# A minibinder for cystatin-B

Target, cystatin-B from Clupeocephala: MASRTMCGGPTEAKEATDEVHEICQSVKVHAEKKAGKTYDVFTAKSFKTQVVAGTNYFIKVHVGGDEYLHLRVFKKLPCHGGELELSDMQHPKTQADLIELF

Starting binder: GEELRRAIEAYLERFAEELIRIANRYFREGGEDMSDLAMMLLDFAEKNGVELISLDISYARNGNPVYKVTVRSKGVVVELEEEAQ

Backbone model:
Amino acid sequence: MASRTMCGGPTEAKEATDEVHEICQSVKVHAEKKAGKTYDVFTAKSFKTQVVAGTNYFIKVHVGGDEYLHLRVFKKLPCHGGELELSDMQHPKTQADLIELF
Amino acid sequence: GEELRRAIEAYLERFAEELIRIANRYFREGGEDMSDLAMMLLDFAEKNGVELISLDISYARNGNPVYKVTVRSKGVVVELEEEAQ
């Protein structure tokens, strides 16, 4: 295995797009089941992505007050149906917690 | 051997750079559909006999995209991270 790094430092997430908002809403119920509670506020704020025969989205979601979640949502390729799967979640998180791939 | 492995690594490094250029051009031209990008990159890799393991997209503090790509061919793996403009 060979590795080469051109920049090395910590990286930032991008502000949530329309697509990310839609992904977030589509997995809301599943996230609530994992968290064991319902959320009146469930707003995607920022994200990072990873292409892996599909796309992983790592999304920071505001759920009210100073409480946030980090979600991992996998979107299958269109040829595999394009389905969304909430595969993992980290909670509680704060606004300042950086999104890291998990 | 070792000479063949180094040749494959050099090829994969150049291939990884090309994947980054393709991804960056897609976003610079206003692309917003991650499924389209994923299909394009995976198809390009497959047609060249390279397995795209992952491409991570994040951003530097100045807003420039940062790509970390991992590719494999013939049992050799290369990982390259690059900030694009």
């Amino acid at each position: 295995m060979a590795s080469r790094t051109m920049c090395g430092g910590p990286t930032e997430a991008k502000e949530a797009t329309d697509e990310v908002h839609e992904i977030c809403q589509s997995v809301k119920v599943h996230a609530e089941k994992k968290a064991g509670k319902t959320y009146d506020v469930f707003t995607a704020k920022s994200f990072k992505t990873q292409v892996v025969a599909g796309t992983n989205y790592f999304i920071k979601v505001h759920v009210g007050g100073d409480e946030y979640l980090h979600l991992r949502v996998f979107k299958k390729l269109p040829c595999h149906g394009g389905e969304l799967e909430l595969s993992d979640m980290q909670h509680p998180k704060t606004q300042a917690d950086l999104i890291e791939l998990f | 051997g070792e000479e063949l492995r180094r040749a494959i690594e050099a090829y994969l490094e150049r291939f990884a750079e090309e994947l980054i250029r393709i991804a960056n051009r897609y976003f610079r031209e206003g692309g917003e559909d991650m499924s389209d990008l994923a299909m394009m990159l995976l198809d390009f890799a497959e047609k060249n006999g390279v397995e795209l393991i992952s491409l991570d997209i994040s951003y530097a503090r100045n807003g420039n995209p940062v790509y970390k790509v991992t590719v494999r061919s013939k049992g050799v793996v290369v990982e390259l991270e690059e900030e694009a403009q």

The site takes in the target's N-terminal segment (M1 to C7), a stretch from T11 to K14 with the nearby helix residue E19, the hairpin from K48 to Y57, residues K75 and L77 to C79, and L101. All structures and binding effects described here are computed, and none has been measured. Each step makes a substitution in the working design, the best binder so far, and is compared with it.

## Helix 2 and the binder's strands

Step 1 is A38M in helix 2. The starting binder has no reliable pose, so A38 has no assignable partners. The substitution ranks lower and is dropped. The pose remains uncertain, leaving no contacts to explain why.

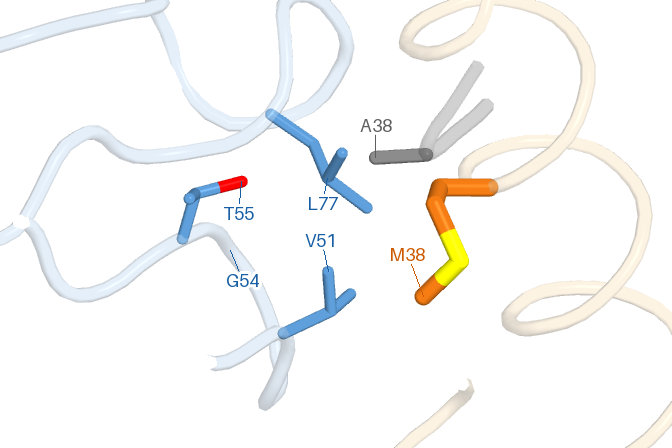
A38M near target V51, G54, T55 and L77, with the old side chain gray, the new one orange and target residues blue. Only one of the repeated predictions is pictured each time, with dashes for its possible hydrogen bonds; the discussion ignores those that don't recur across predictions.

Step 2, L52A, trims a strand 1 leucine whose partners are likewise unknown. The predicted effect is negative. The binder still does not dock convincingly, and L52 stays.

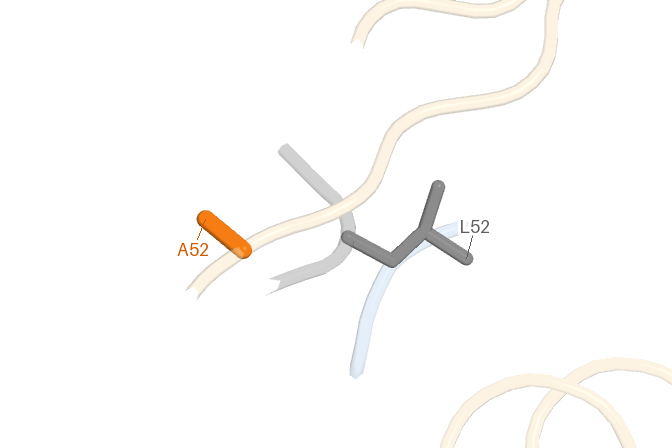
L52A, with the old binder laid onto the new pose and no target residue close enough to draw.

Step 3 tries L80P in strand 3, again without known contacts. It is expected to hurt. No dependable pose emerges, though proline lacks a backbone NH and generally suits strands poorly.

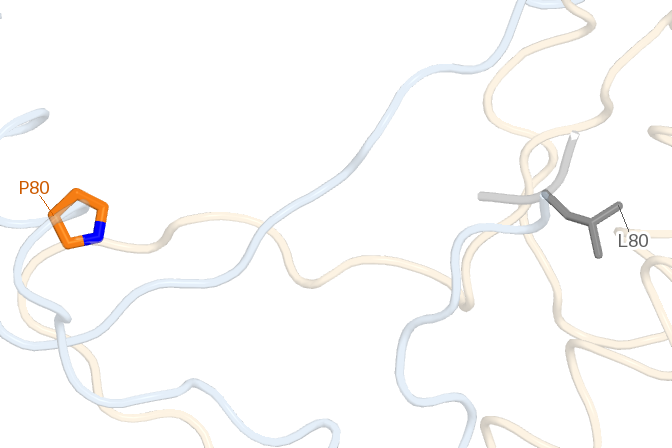
L80P, with the old binder overlaid on the new pose and no target residue near enough to show.

Step 4 is S35N, at a helix 2 serine not yet placed against the target. The calculation disfavors it. With docking unresolved, the cause is unclear, and the starting sequence remains the working design.

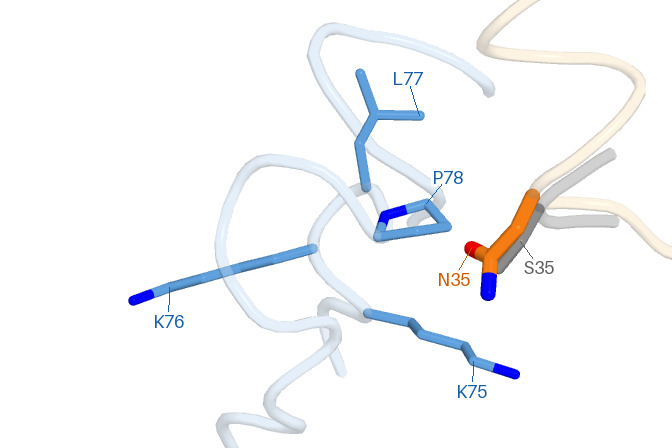
S35N beside target K75, K76, L77 and P78.

Step 5, E81D, shortens a strand 3 glutamate with no established partners. It comes out far ahead in the prediction and becomes the working design. The binder now has a defined pose, in which D81 makes backbone hydrogen bonds with target R4 and M6 and rests against T5 and C7. Strand 3 thus pairs with the target's N-terminal segment. Aspartate may fit beside this pairing better, although backbone bonds alone do not explain the preference.

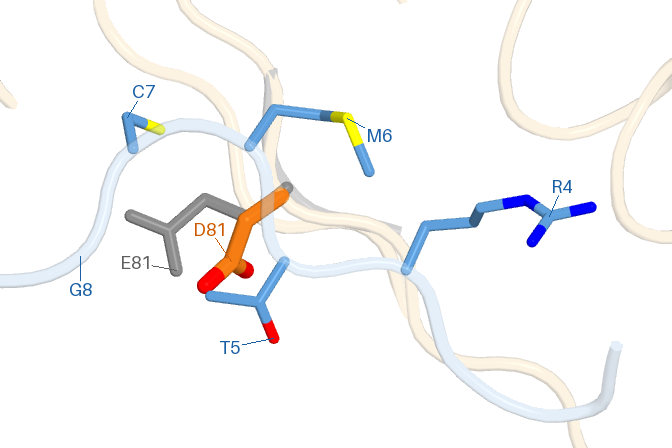
E81D alongside target R4, T5, M6, C7 and G8.

## Facing the target's hairpin and P78 loop

Step 6 makes S35D, where the serine lies against target P78. The predicted effect is strongly negative, so S35 stays. The aspartate still touches P78 and adds a salt bridge to target K75, but binder M34 loses target T49. The ion pair probably fails to repay a disturbance in the packing of helix 2.

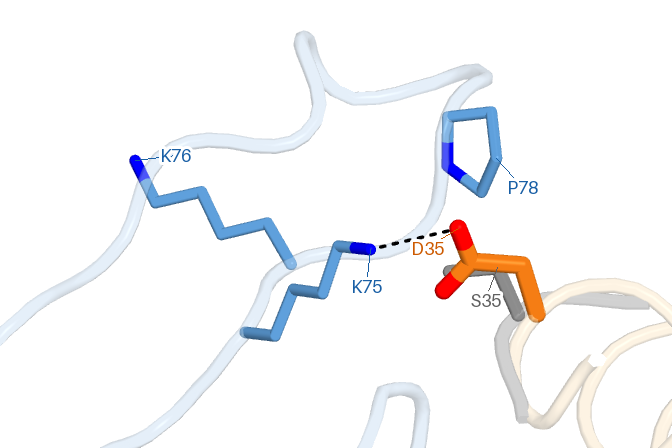
S35D with target K75, K76 and P78.

Step 7 is D56T in strand 1. The aspartate hydrogen-bonds to target Q50 and contacts both Q50 and L101. Threonine ranks far lower and is discarded. The pose becomes unreliable, which suggests that the aspartate's shape or charge helps seat this strand.

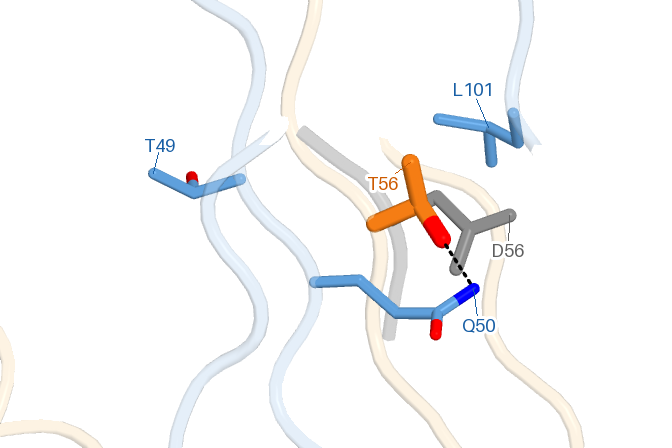
D56T near target T49, Q50 and L101.

In step 8, M39R replaces a helix 2 methionine nestled against target L77, P78 and C79. This is expected to hurt badly, and M39 is retained. No trustworthy pose survives, plausibly because this nonpolar patch offers nothing to compensate a charged group.

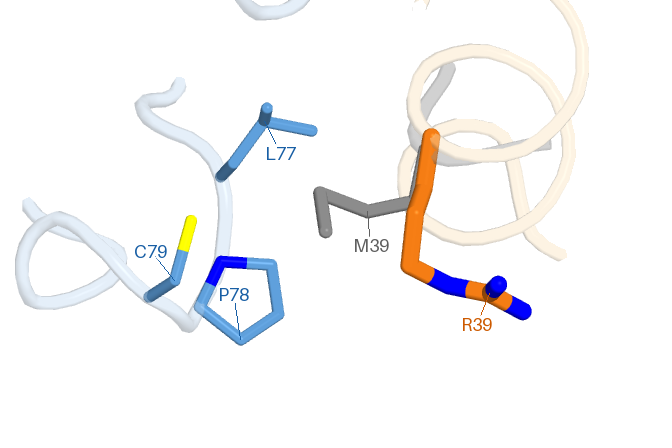
M39R against target L77, P78 and C79.

## Along the target's N-terminal segment

Step 9, E83W, alters a strand 3 residue that touches target C7. It comes out behind in the prediction and is not kept. The tryptophan lies along target G8 to T11 and binder Y59 gains target A13, but binder D81 loses its backbone hydrogen bond to target M6. The added surface seems to come at the cost of strand pairing.

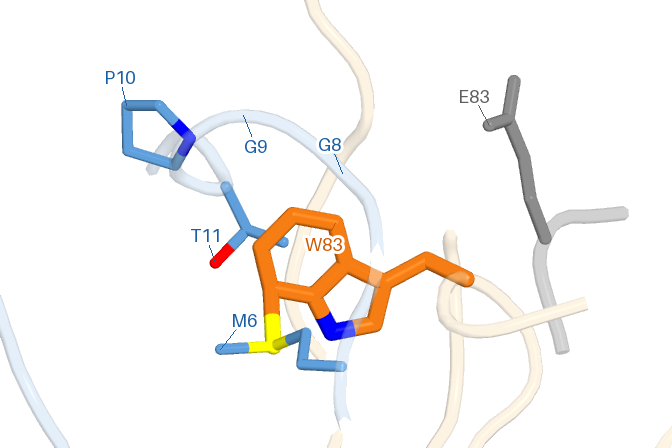
E83W near target M6, G8, G9, P10 and T11, with the old binder laid onto the new pose.

Step 10 is D81S, at the aspartate that pairs with target R4 and M6 and touches T5 and C7. The calculation strongly disfavors it, so D81 stays. The pose is again uncertain. Since both glutamate and serine fare worse, the position appears to need short reach and a carboxylate together.

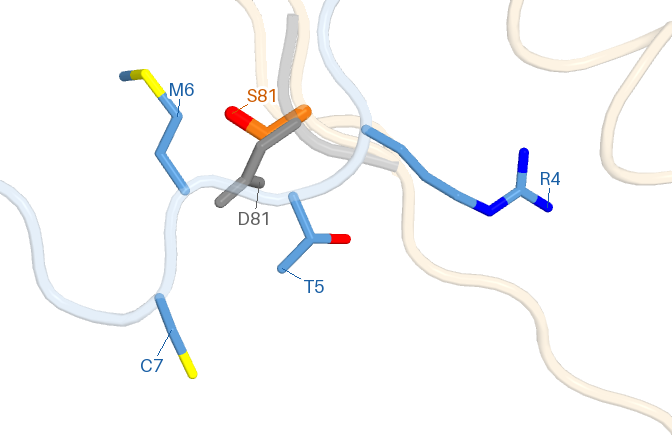
D81S alongside target R4, T5, M6 and C7.

Step 11, E9A, truncates a helix 1 glutamate that rests on target A2. It ranks far lower and is set aside. The binder no longer docks reliably. E9 may help hold the target's N-terminus, but its modest contact hardly explains so large an effect.

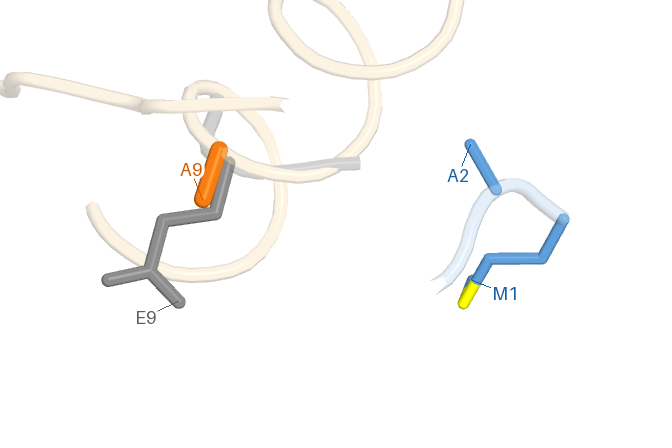
E9A near target M1 and A2.

Step 12 brings V78F to strand 3, where valine only grazes target A2. It is expected to help, and joins E81D in the working design. The phenylalanine covers target A2, S3 and R4, while binder E82 gains a salt bridge to R4. The ring likely fills space that valine cannot reach, steadying the segment.

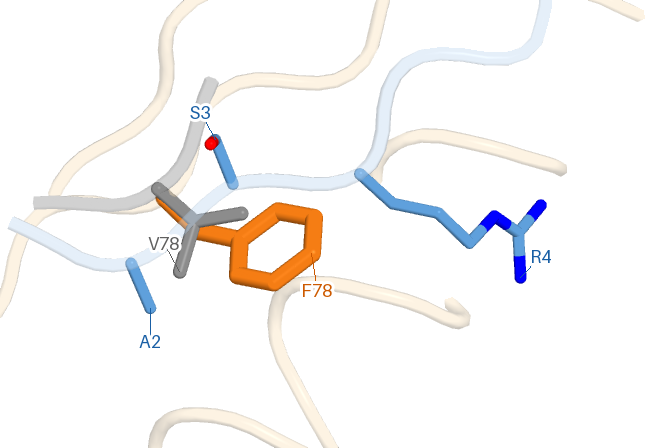
V78F against target A2, S3 and R4.

## Beside target Q50 and P78

Step 13 repeats D56T with F78 present, the aspartate still bonded to target Q50 and touching L101. The predicted effect is negative, and D56 stays. Threonine keeps those contacts, hydrogen bond included, but binder F78 loses target R4. Matching the local contacts apparently does not preserve the wider fit.

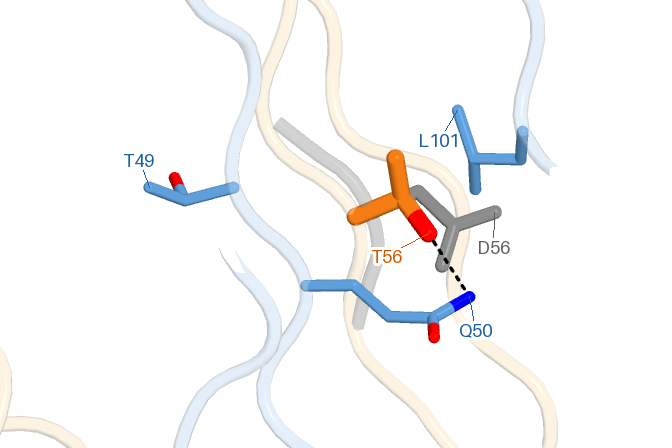
D56T beside target T49, Q50 and L101.

Step 14 returns to S35D, with serine still against target P78. It falls far behind in the prediction and is dropped. The salt bridge to target K75 reappears, but binder M39 loses target L77 and C79, and binder F78 loses target R4. As asparagine also ranks lower here, a larger side chain may be the problem, nudging helix 2 out of place.

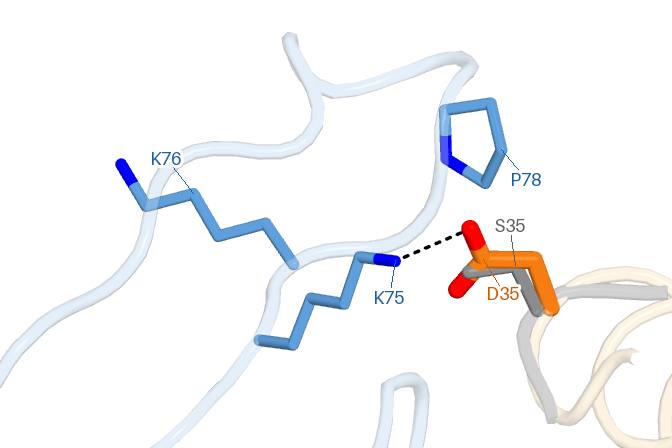
S35D next to target K75, K76 and P78.

Step 15, D56I, puts a hydrocarbon side chain where aspartate meets target Q50 and L101. It is expected to hurt severely, so aspartate remains. The pose cannot be trusted. Isoleucine cannot make the side-chain hydrogen bond, and it shares with threonine a branched shape and a lack of charge, either of which may matter.

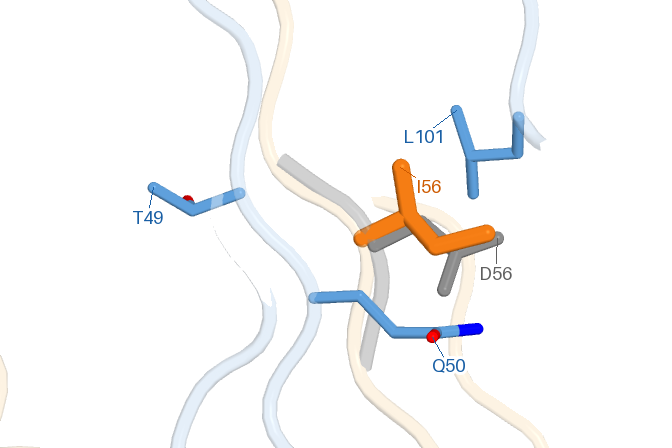
D56I near target T49, Q50 and L101.

## Around target R4 and Q50

Step 16 is L80W, at a strand 3 leucine lying against target R4. It ranks far lower, and L80 is kept. Tryptophan touches target R4 and M6, while binder E82 loses both its R4 salt bridge and its M6 contact. The bulky ring probably crowds out its neighbor.

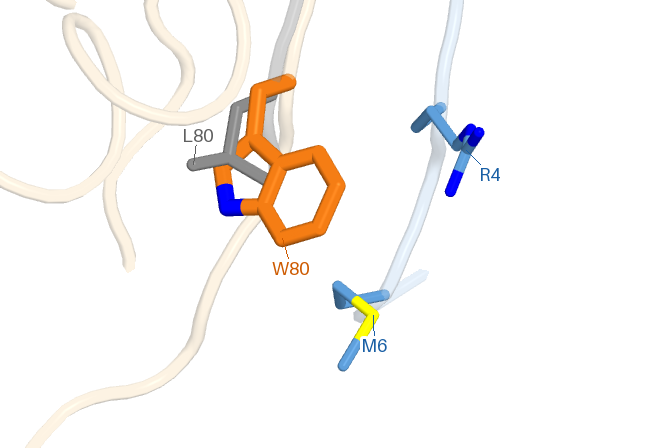
L80W with target R4 and M6.

In step 17, E13I replaces a helix 1 glutamate that lies against target R4 and forms a salt bridge with it. The predicted effect is strongly negative, so E13 stays. Isoleucine finds no lasting target partner, and binder E82 also loses its bridge to R4. E13 likely positions the arginine for other binder residues.

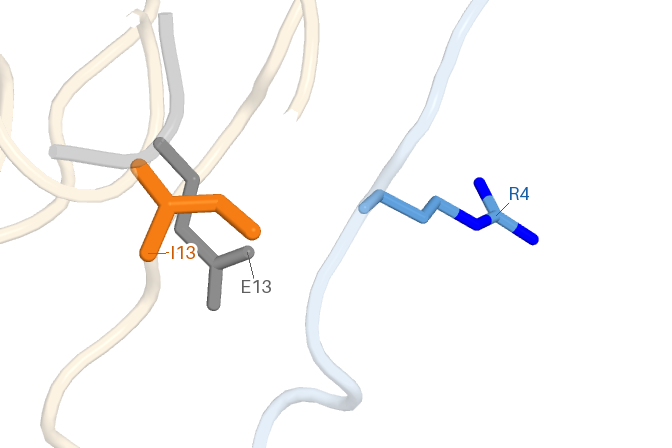
E13I near target R4.

Step 18 tries T70R in strand 2, where threonine has no persistent target contact. It is favored by the calculation and carried forward. The arginine only brushes target Q50, and binder E79 gains contact with target S3. These small changes do not clearly explain the gain, which may be indirect.

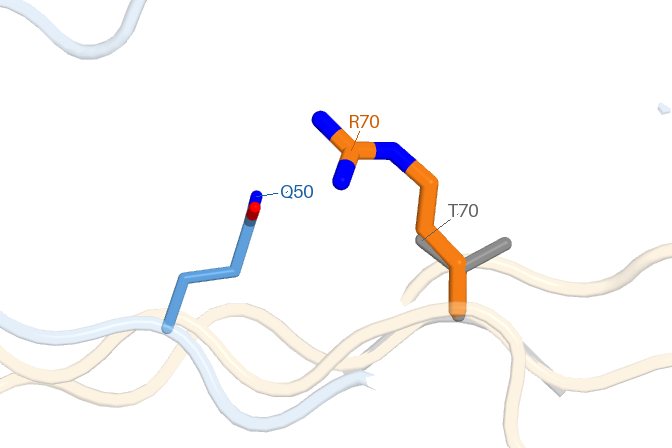
T70R near target Q50.

## The assembled interface

The best design overall carries T70R/V78F/E81D. It ranks far higher than the start, and its predicted interface is well defined.

Final binder: GEELRRAIEAYLERFAEELIRIANRYFREGGEDMSDLAMMLLDFAEKNGVELISLDISYARNGNPVYKVRVRSKGVVFELDEEAQ

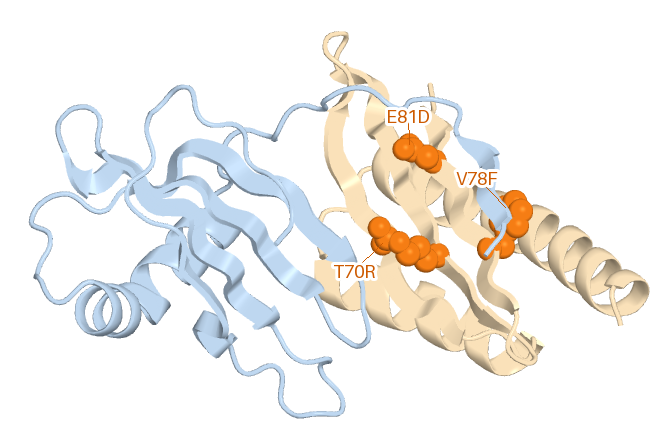
The whole final complex, with the target pale blue, the binder pale orange and side chains that differ from the start as orange spheres.

The predictions favor a binder that pairs backbone with backbone. Binder V77, E79 and D81 bond along target A2 to M6, while binder L55, I57 and Y59 bond to target V51, T49 and E12, respectively. Along strand 3, the preferred side chains are an aromatic ring at 78, leucine at 80 and aspartate at 81.

Acidic residues suit the N-terminal segment: binder E13, E17 and E82 form salt bridges with target R4, and binder E9 rests on target A2. Elsewhere, aspartate is favored at binder 56, facing target Q50, and arginine at 70, while binder R61 pairs with target E12.

Helix 2 supplies nonpolar packing. Binder M34 and A38 meet the target's hairpin, M39 covers target L77 to C79, and L42 touches target A53 and L77. Small residues are preferred at binder 35 and 38.

The predictions argue against a charge at binder 39, tryptophan at 80 or 83, proline at 80, threonine or isoleucine at 56, and removing the glutamates at 9 or 13. Against this target, an added contact or salt bridge tends to be disfavored when it costs existing strand pairing or packing.